Biochemist: Which surface does this nanobody cover on its target, a stress protein from Paenibacillus?

Target sequence: MYEHLVLLKVKDSFTAEQREETVKKALAFKEEVPGILGISAGVIETENPQHKQGFALALRLTFEDKQACLHYDAHPAHQAFLKEVGPYIEEIIIADYPF

Starting nanobody: QVQLVESGGGLVQPGGSLRLSCAASGFTLSDNAMSWVRQAPGEGFEWVSSILWNGVVIDGDSAKGRFTTSRDDAKNTLYLQMSNLQPEDTGVYYCATAKGFTIRGRYDSWGQGTQVTVSS

Computed backbone of the complex, before any changes:
């Protein structure tokens, strides 16, 4: 199995409503993208600002294998997501690992 | 020692075309988000377009239908193909990038820019 973790820091202009809509679109990947075994996404609620470091959104995708994760990167649903959210992204952290 | 060098600007008539290039050194373009940004005389900076690490292109309003952003990974070079140029497109065109994959906003590295002038 292969894990894909993403943290997004977004501009203040990306509203709470837009953030919640982004979470819903990410959760929909489960139905749109082959090879996703599990997904979670949410608006970060970490109380300590030094722990959160200004990151606002988290995504966790579990794939069947690394090949499925690579196909996700190129998948039209993921590309459409990036086109919509991309203008508001300030920072991204990605952690990919087999397990 | 990140360097970005734009070229291909010049004087063209309305309706004309230009292809801008941005040669990068000191880093790999395809590991980053790259942007085209322009500045008209006496104006602020306007975001034109961006290309992401995975090849996804995001166009600003000025680019839609007229400009095409691409890159050649083997040459480590970013391109902006401009068509149907109008006087309003006159300005200095920059390629830019930032740490943290900023797509639209503040950039850490800029080229020196290339002048595009559209006049009869």
């Amino acid at each position: 199995m292969y894990e894909h973790l993403v943290l997004l820091k977004v501009k203040d202009s990306f509203t709470a409503e837009q953030r919640e809509e982004t979470v819903k679109k990410a959760l929909a990947f489960k139905e749109e993208v082959p090879g996703i075994l599990g997904i979670s996404a949410g608006v970060i609620e970490t109380e300590n600002p030094q722990h959160k470091q200004g990151f606002a959104l988290a995504l966790r995708l579990t794939f069947e294998d690394k090949q499925a994760c690579l196909h996700y990167d190129a998948h039209p649903a993921h590309q459409a997501f990036l086109k919509e959210v991309g203008p508001y992204i300030e920072e991204i952290i990605i952690a990919d690992y087999p397990f | 020692q990140v360097q970005l060098v734009e070229s291909g600007g010049g004087l063209v008539q309305p309706g004309g075309s230009l292809r801008l290039s941005c040669a990068a050194s000191g880093f790999t373009l395809s590991d980053n988000a790259m942007s085209w940004v322009r500045q008209a005389p006496g104006e602020g900076f306007e975001w034109v377009s961006s290309i992401l690490w995975n090849g996804v292109v995001i166009d600003g309003d000025s680019a839609k239908g007229r400009f095409t952003t691409s890159r050649d990974d083997a040459k480590n070079t970013l391109y902006l193909q401009m068509s149907n140029l109008q006087p309003e497109d006159t300005g200095v065109y920059y390629c830019a990038t930032a740490k943290g994959f900023t797509i639209r906003g503040r950039y850490d590295s800029w080229g020196q820019g290339t002048q595009v002038t559209v006049s009869s």

Structural biologist: It covers a helical stretch of the target, from Asp73 to Pro87, and the neighbouring strand around Ile92, using CDR2 and CDR3. Numbering is sequential along each chain, with no antibody scheme. Every structure and binding effect here is computed, not measured.

Biochemist: The starting design is the current lead, and its Thr102 only grazes target Glu90. Would T102Y make a stronger or weaker binder?

Structural biologist: Weaker, by prediction, so it is dropped. The mutant cannot be placed reliably on the target, which leaves no contacts to explain why.

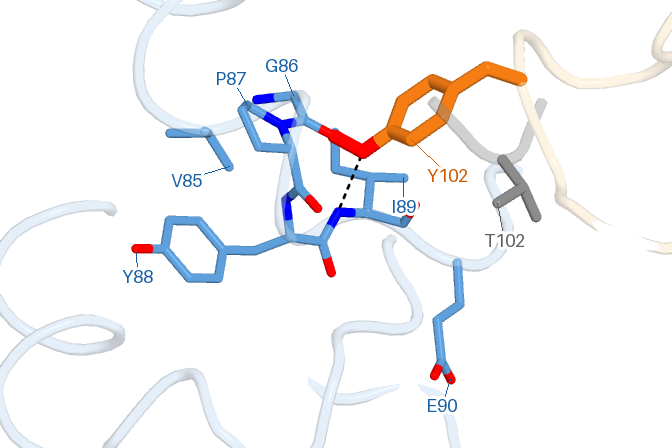
T102Y near target Pro87, Ile89 and Glu90, with the old side chain gray, the new one orange and target residues blue. Only one of the repeated predictions is pictured each time, with dashes for its possible hydrogen bonds; the discussion ignores those that don't recur across predictions.

Biochemist: Binder Leu52 rests on target Leu82, and binder Val56 on target Gln79 and Lys83. True or false: L52V+V56N would favor binding.

Structural biologist: False; predicted binding is far worse, with no dependable pose. Shortening one side chain and making the other polar may erode the nonpolar contact with the helix, though their effects cannot be separated.

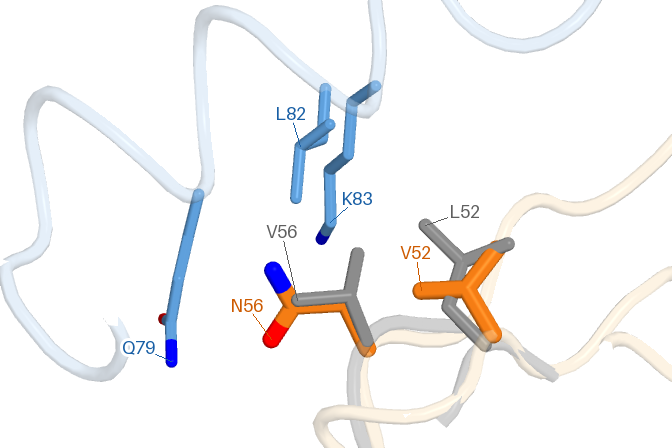
L52V+V56N laid onto the earlier pose, with target Gln79, Leu82 and Lys83.

Biochemist: V56H+G105D replaces that same valine and a glycine that skims target Lys11. Does it undermine what the current lead does well?

Structural biologist: Yes, severely, in the prediction, and no clear binding mode emerges. Histidine may fit the helix poorly, or aspartate may disturb CDR3.

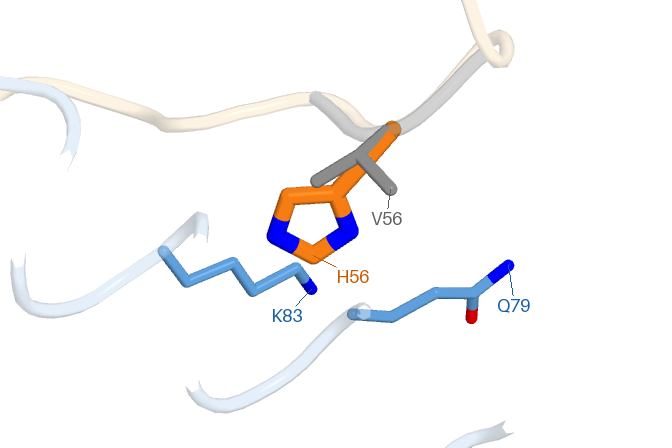
V56H laid onto the earlier pose, with target Gln79 and Lys83.

Biochemist: Binder Ile58 lies against target Gly86 and Pro87. Is I58V stronger or weaker?

Structural biologist: Neither; predicted binding is comparable, so the current lead stays. Valine keeps both contacts, suggesting the extra methyl group is dispensable. Elsewhere, binder Trp53 gains a hydrogen bond to target Asp73, while binder Arg104 loses one to target Lys11.

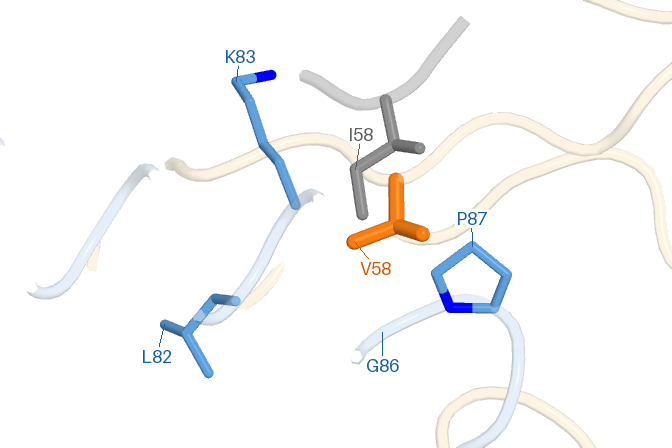
I58V beside target Leu82, Lys83, Gly86 and Pro87.

Biochemist: Binder Val57 hardly reaches target Lys83, and binder Phe101 just brushes target Ile92. True or false: V57T+F101Y would favor binding.

Structural biologist: False; modelled binding is about the same, and neither mutation is kept. The threonine's backbone hydrogen-bonds to target Lys83 and the tyrosine settles against target Ile92, but these contacts bring no evident advantage.

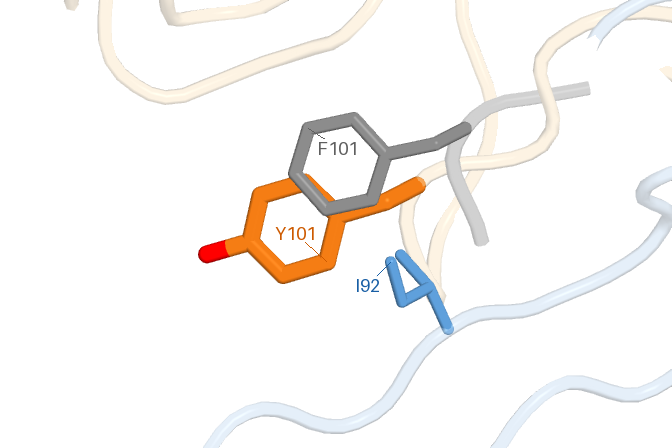
F101Y beside target Ile92.

Biochemist: V57W+G100H changes that valine near target Lys83, plus a glycine lightly touching target Glu91 and Ile92. Does it undermine the current lead?

Structural biologist: Yes, it is predicted to bind less well, and its placement is uncertain. Both mutations add bulk, but I cannot tell which one is unwelcome.

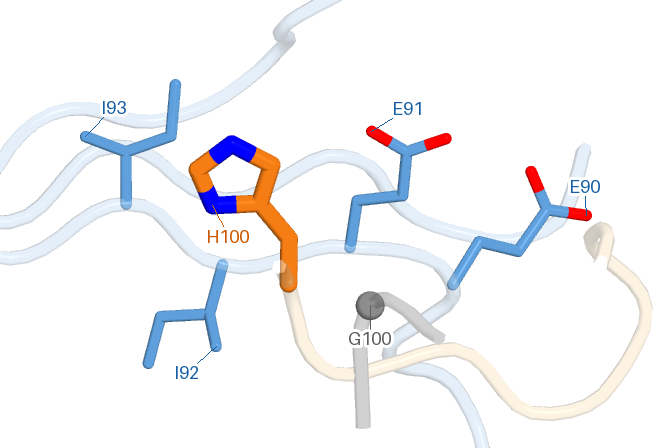
G100H beside target Glu90, Glu91, Ile92 and Ile93.

Biochemist: Binder Arg104 leans on target Pro87, and its backbone hydrogen-bonds to target Lys11. Would you call R104T stronger or weaker?

Structural biologist: Stronger, as modelled, and it becomes the current lead. The threonine lies against target Lys11 and bonds to the backbone of target Ile89 through both its own backbone and its hydroxyl. Binder Ile103 leaves target Gly86 and, along with binder Gly105, gains backbone pairing with target Glu90. Binder Trp53 also bonds to target Asp73. A short, beta-branched residue probably helps CDR3 lie along the target's strand.

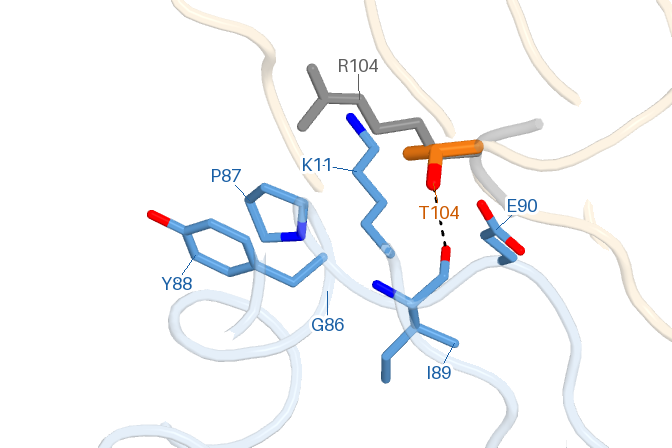
R104T with the old binder laid onto the new pose, near target Lys11, Pro87, Ile89 and Glu90.

Biochemist: Besides that bond to target Asp73, binder Trp53 contacts target Ile92 and Ile94, while binder Gly100 has no steady partner. True or false: W53Y+G100S would favor binding.

Structural biologist: False; computed binding falls sharply, without a trustworthy pose. Tyrosine may fail to bridge the acid and the isoleucines as the indole does, although serine could contribute.

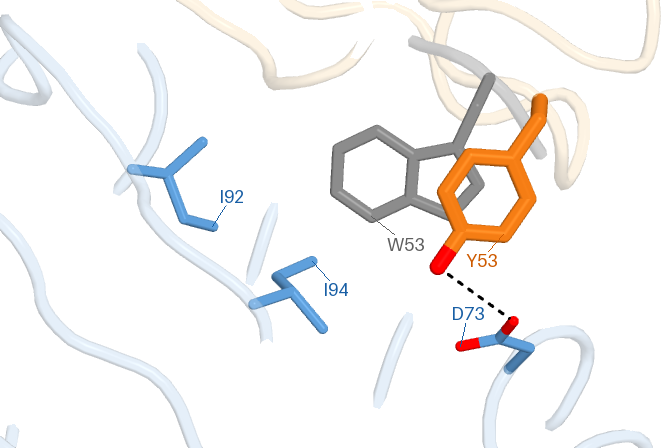
W53Y beside target Asp73, Ile92 and Ile94.

Biochemist: Binder Gly105 pairs backbone to backbone with target Glu90. Does G105D alone undermine the current lead?

Structural biologist: Yes, the predicted loss is large, and the complex is poorly defined. Aspartate may be repelled by that glutamate, or the loop may need glycine's flexibility. Either could also bear on V56H+G105D.

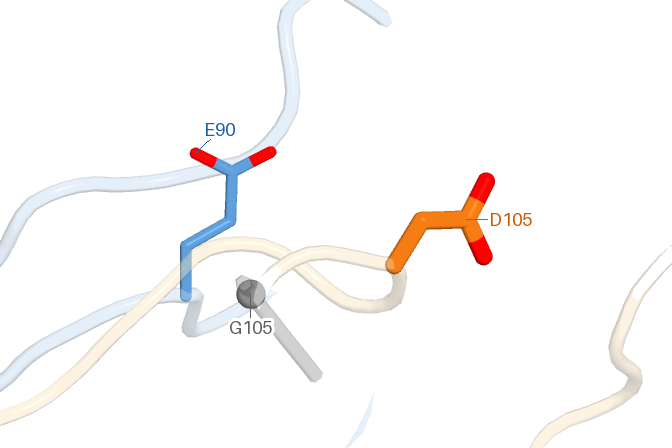
G105D laid onto the earlier pose, with target Glu90.

Biochemist: Binder Asp59 makes only glancing contact with target Pro87. Stronger or weaker with D59S?

Structural biologist: Much weaker, by prediction, with no reliable placement. So faint a contact does not explain that; perhaps the aspartate supports the nanobody's own loop structure.

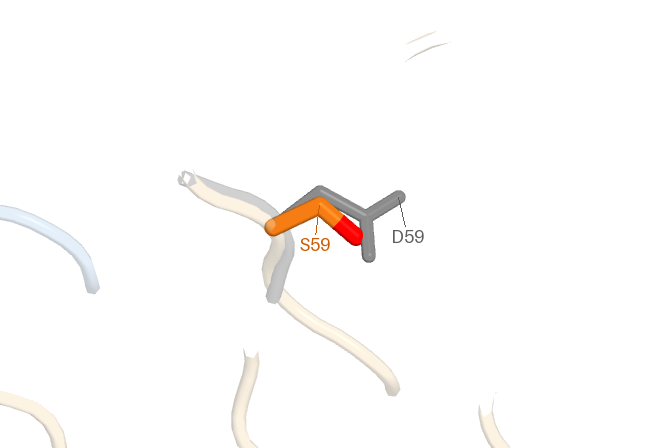
D59S laid onto the earlier pose, with no target residue close enough to draw.

Biochemist: Binder Gly100 still lacks a steady partner, and binder Phe101 skims target Glu90, Glu91 and Ile92. True or false: G100R+F101Y would favor binding.

Structural biologist: True; the predicted gain is large, and this becomes the current lead. The arginine forms a salt bridge with target Glu91 and lies against it and target Phe55, despite the like charge of target Lys9 nearby. The tyrosine presses on target Ile92 and pairs with its backbone. Binder Trp53 settles against target Asp73, while binder Gly105 loses its backbone bond. Since V57T+F101Y changed little, I suspect the arginine matters, but no mutant isolates it.

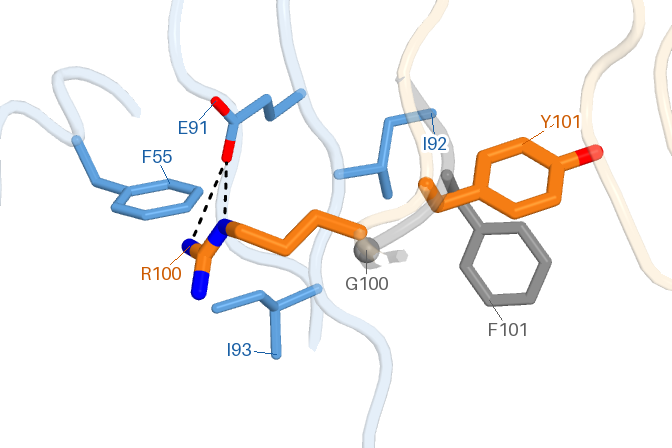
G100R+F101Y beside target Phe55, Glu91, Ile92 and Ile93.

Biochemist: Binder Met34, in CDR1, has no lasting target contact, and binder Ile58 now touches target Leu82, Gly86 and Pro87. Does M34V+I58V undermine the current lead?

Structural biologist: No, it keeps pace in the prediction, though it is not adopted. Binder Val34 also lacks a steady contact. Binder Val58 holds target Gly86 and Pro87 but gives up Leu82, which binder Trp53 picks up, possibly compensating.

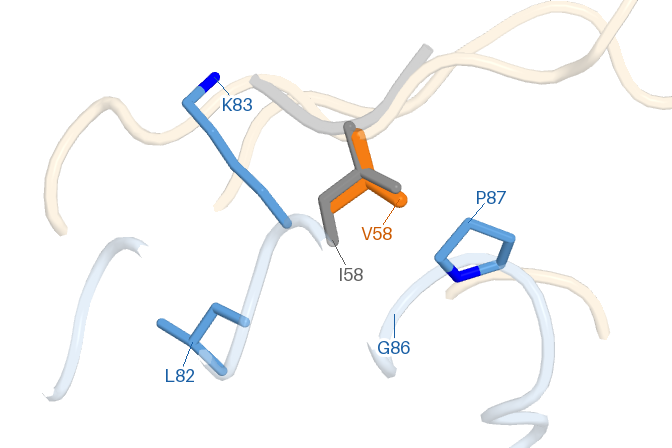
I58V near target Leu82, Lys83, Gly86 and Pro87.

Biochemist: Binder Asn54 hydrogen-bonds to the backbone of target Asp73, and binder Tyr101 pairs with and rests on target Ile92. Is N54Y+Y101K stronger or weaker?

Structural biologist: Far weaker, as computed, and no convincing pose remains. A bulky ring may not reproduce asparagine's bond, and lysine may suit the nonpolar isoleucine poorly. Either could be responsible.

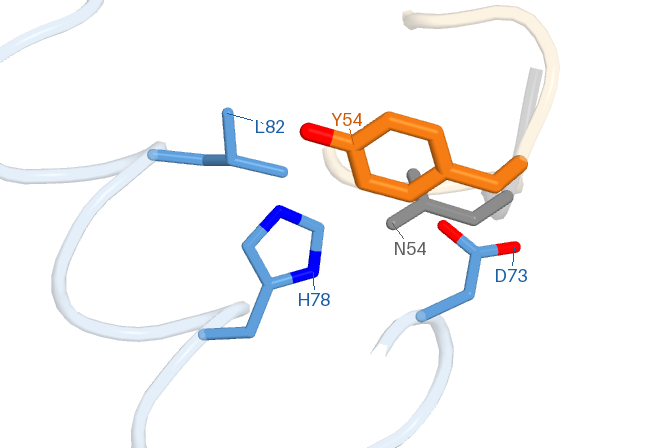
N54Y laid onto the earlier pose, with target Asp73, His78 and Leu82.

Biochemist: Take that tyrosine on target Ile92 by itself. True or false: Y101W would favor binding.

Structural biologist: False; it is expected to disfavor binding strongly. Tryptophan retains the backbone bond to target Ile92 but loses the packing. Binder Ile58 and Thr104 also lose contact with target Leu82 and Pro87, respectively. Binder Arg100 reaches target Ile93 and binder Gly105 regains target Glu90, apparently without compensating. The larger ring may shift how the loops sit.

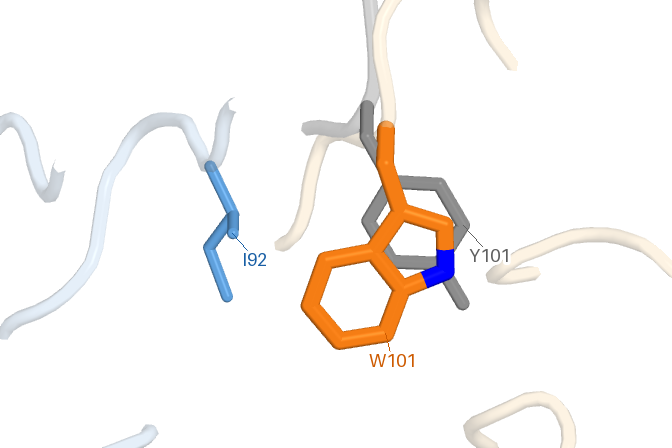
Y101W beside target Ile92.

Biochemist: Binder Thr102 brushes target Glu90 and Glu91. Binder Ile103 nestles against target Ile89 and Ile92 and pairs with the backbone of target Glu90. Does T102I+I103F undermine the current lead?

Structural biologist: Yes, heavily, by prediction, leaving no credible arrangement. Phenylalanine may crowd the strand, or isoleucine may be a poor neighbour for the glutamates.

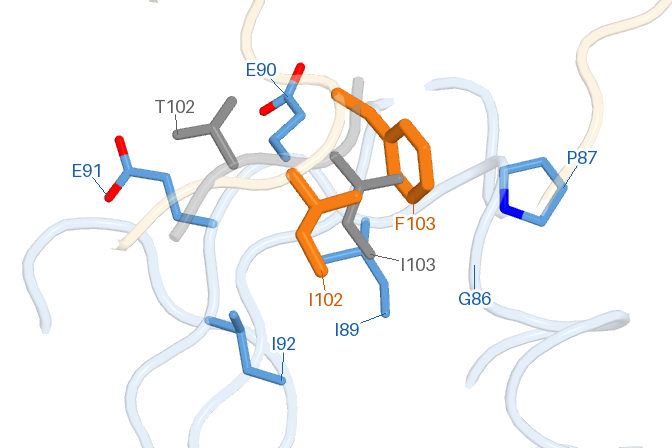
T102I+I103F beside target Ile89, Glu90, Glu91 and Ile92.

Biochemist: W53V+T102P replaces the tryptophan that touches and bonds to target Asp73, plus that threonine beside the target's glutamates. Stronger or weaker?

Structural biologist: Much weaker in the prediction, with the pose unresolved. Valine cannot supply the indole's hydrogen bond, and proline could distort the backbone pairing on either side. The blame cannot be divided.

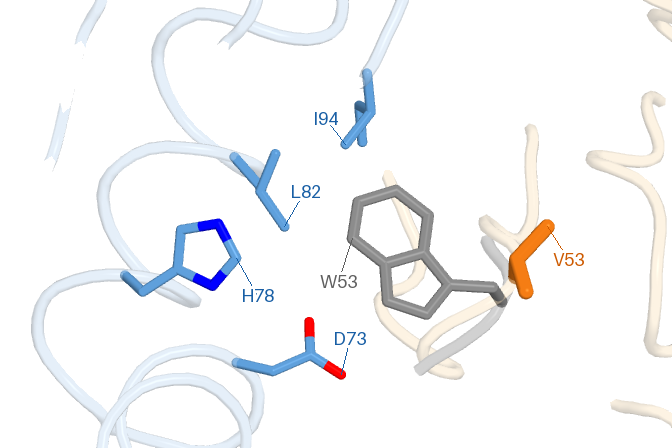
W53V laid onto the earlier pose, with target Asp73, His78, Leu82 and Ile94.

Biochemist: Binder Ala33, in CDR1, has no steady target contact, while binder Ile58 sits on target Leu82, Gly86 and Pro87. True or false: A33V+I58V would favor binding.

Structural biologist: True; predicted binding improves, and both mutations join the current lead. Binder Val33 makes no steady contact either, and binder Val58 keeps only target Gly86 and Pro87. Binder Trp53 shifts its packing from target Asp73 to Ile92, while binder Asn54 and Arg100 gain packing against target Asp73 and Ile93, respectively. I58V was neutral earlier, so A33V may help position the loops indirectly, but it never appears alone.

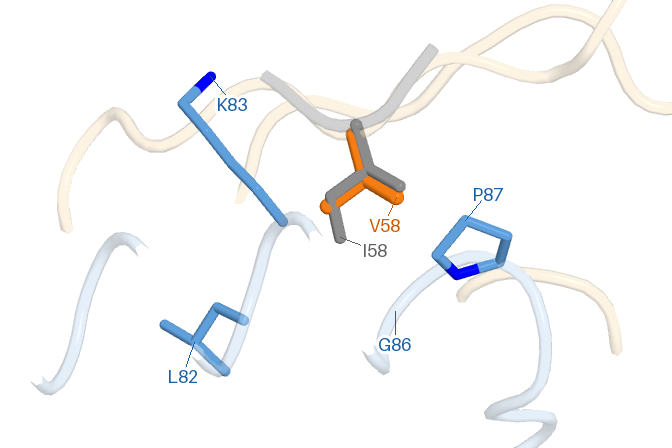
I58V alongside target Leu82, Lys83, Gly86 and Pro87.

Biochemist: Which design is best overall?

Structural biologist: The one carrying A33V+I58V+G100R+F101Y+R104T. It is predicted to bind far better than the starting nanobody, with a confidently modelled interface.

Its sequence: QVQLVESGGGLVQPGGSLRLSCAASGFTLSDNVMSWVRQAPGEGFEWVSSILWNGVVVDGDSAKGRFTTSRDDAKNTLYLQMSNLQPEDTGVYYCATAKRYTITGRYDSWGQGTQVTVSS

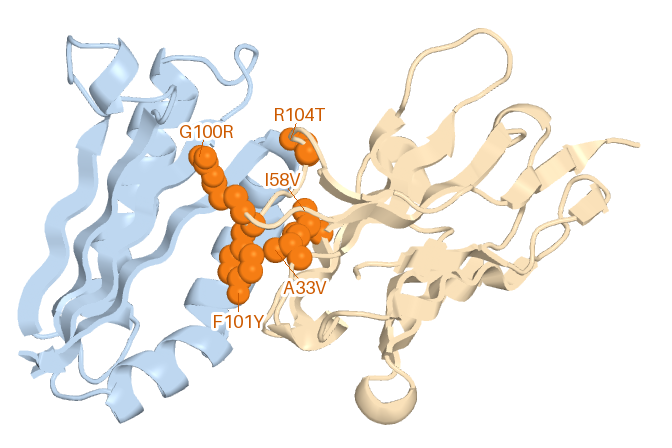
The whole final complex, with the target pale blue, the binder pale orange and side chains that differ from the start as orange spheres.

Biochemist: So what does this target want from a binder?

Structural biologist: The predictions favor a CDR3 whose backbone pairs with target Ile89, Glu90 and Ile92. On the binder, that goes with arginine at 100 to meet target Glu91, tyrosine at 101 against target Ile92 and Ile94, isoleucine at 103 against target Ile89, a small hydroxyl-bearing threonine at 104, and glycine at 105.

In CDR2, they favor aliphatic side chains over the helical surface: binder Leu52 and Val56 around target Leu82, and valine or isoleucine at 58 over target Gly86 and Pro87. Framework Trp47 also covers that proline, while binder Trp53 and Asn54 supply hydrogen bonds to target Asp73.

The clearest things to avoid, each predicted to hurt on its own, are tryptophan at binder position 101, tyrosine at 102, aspartate at 105 and serine at 59. Replacements at binder positions 52, 53, 54, 56 and 103 also look risky, though that evidence comes only from paired mutations.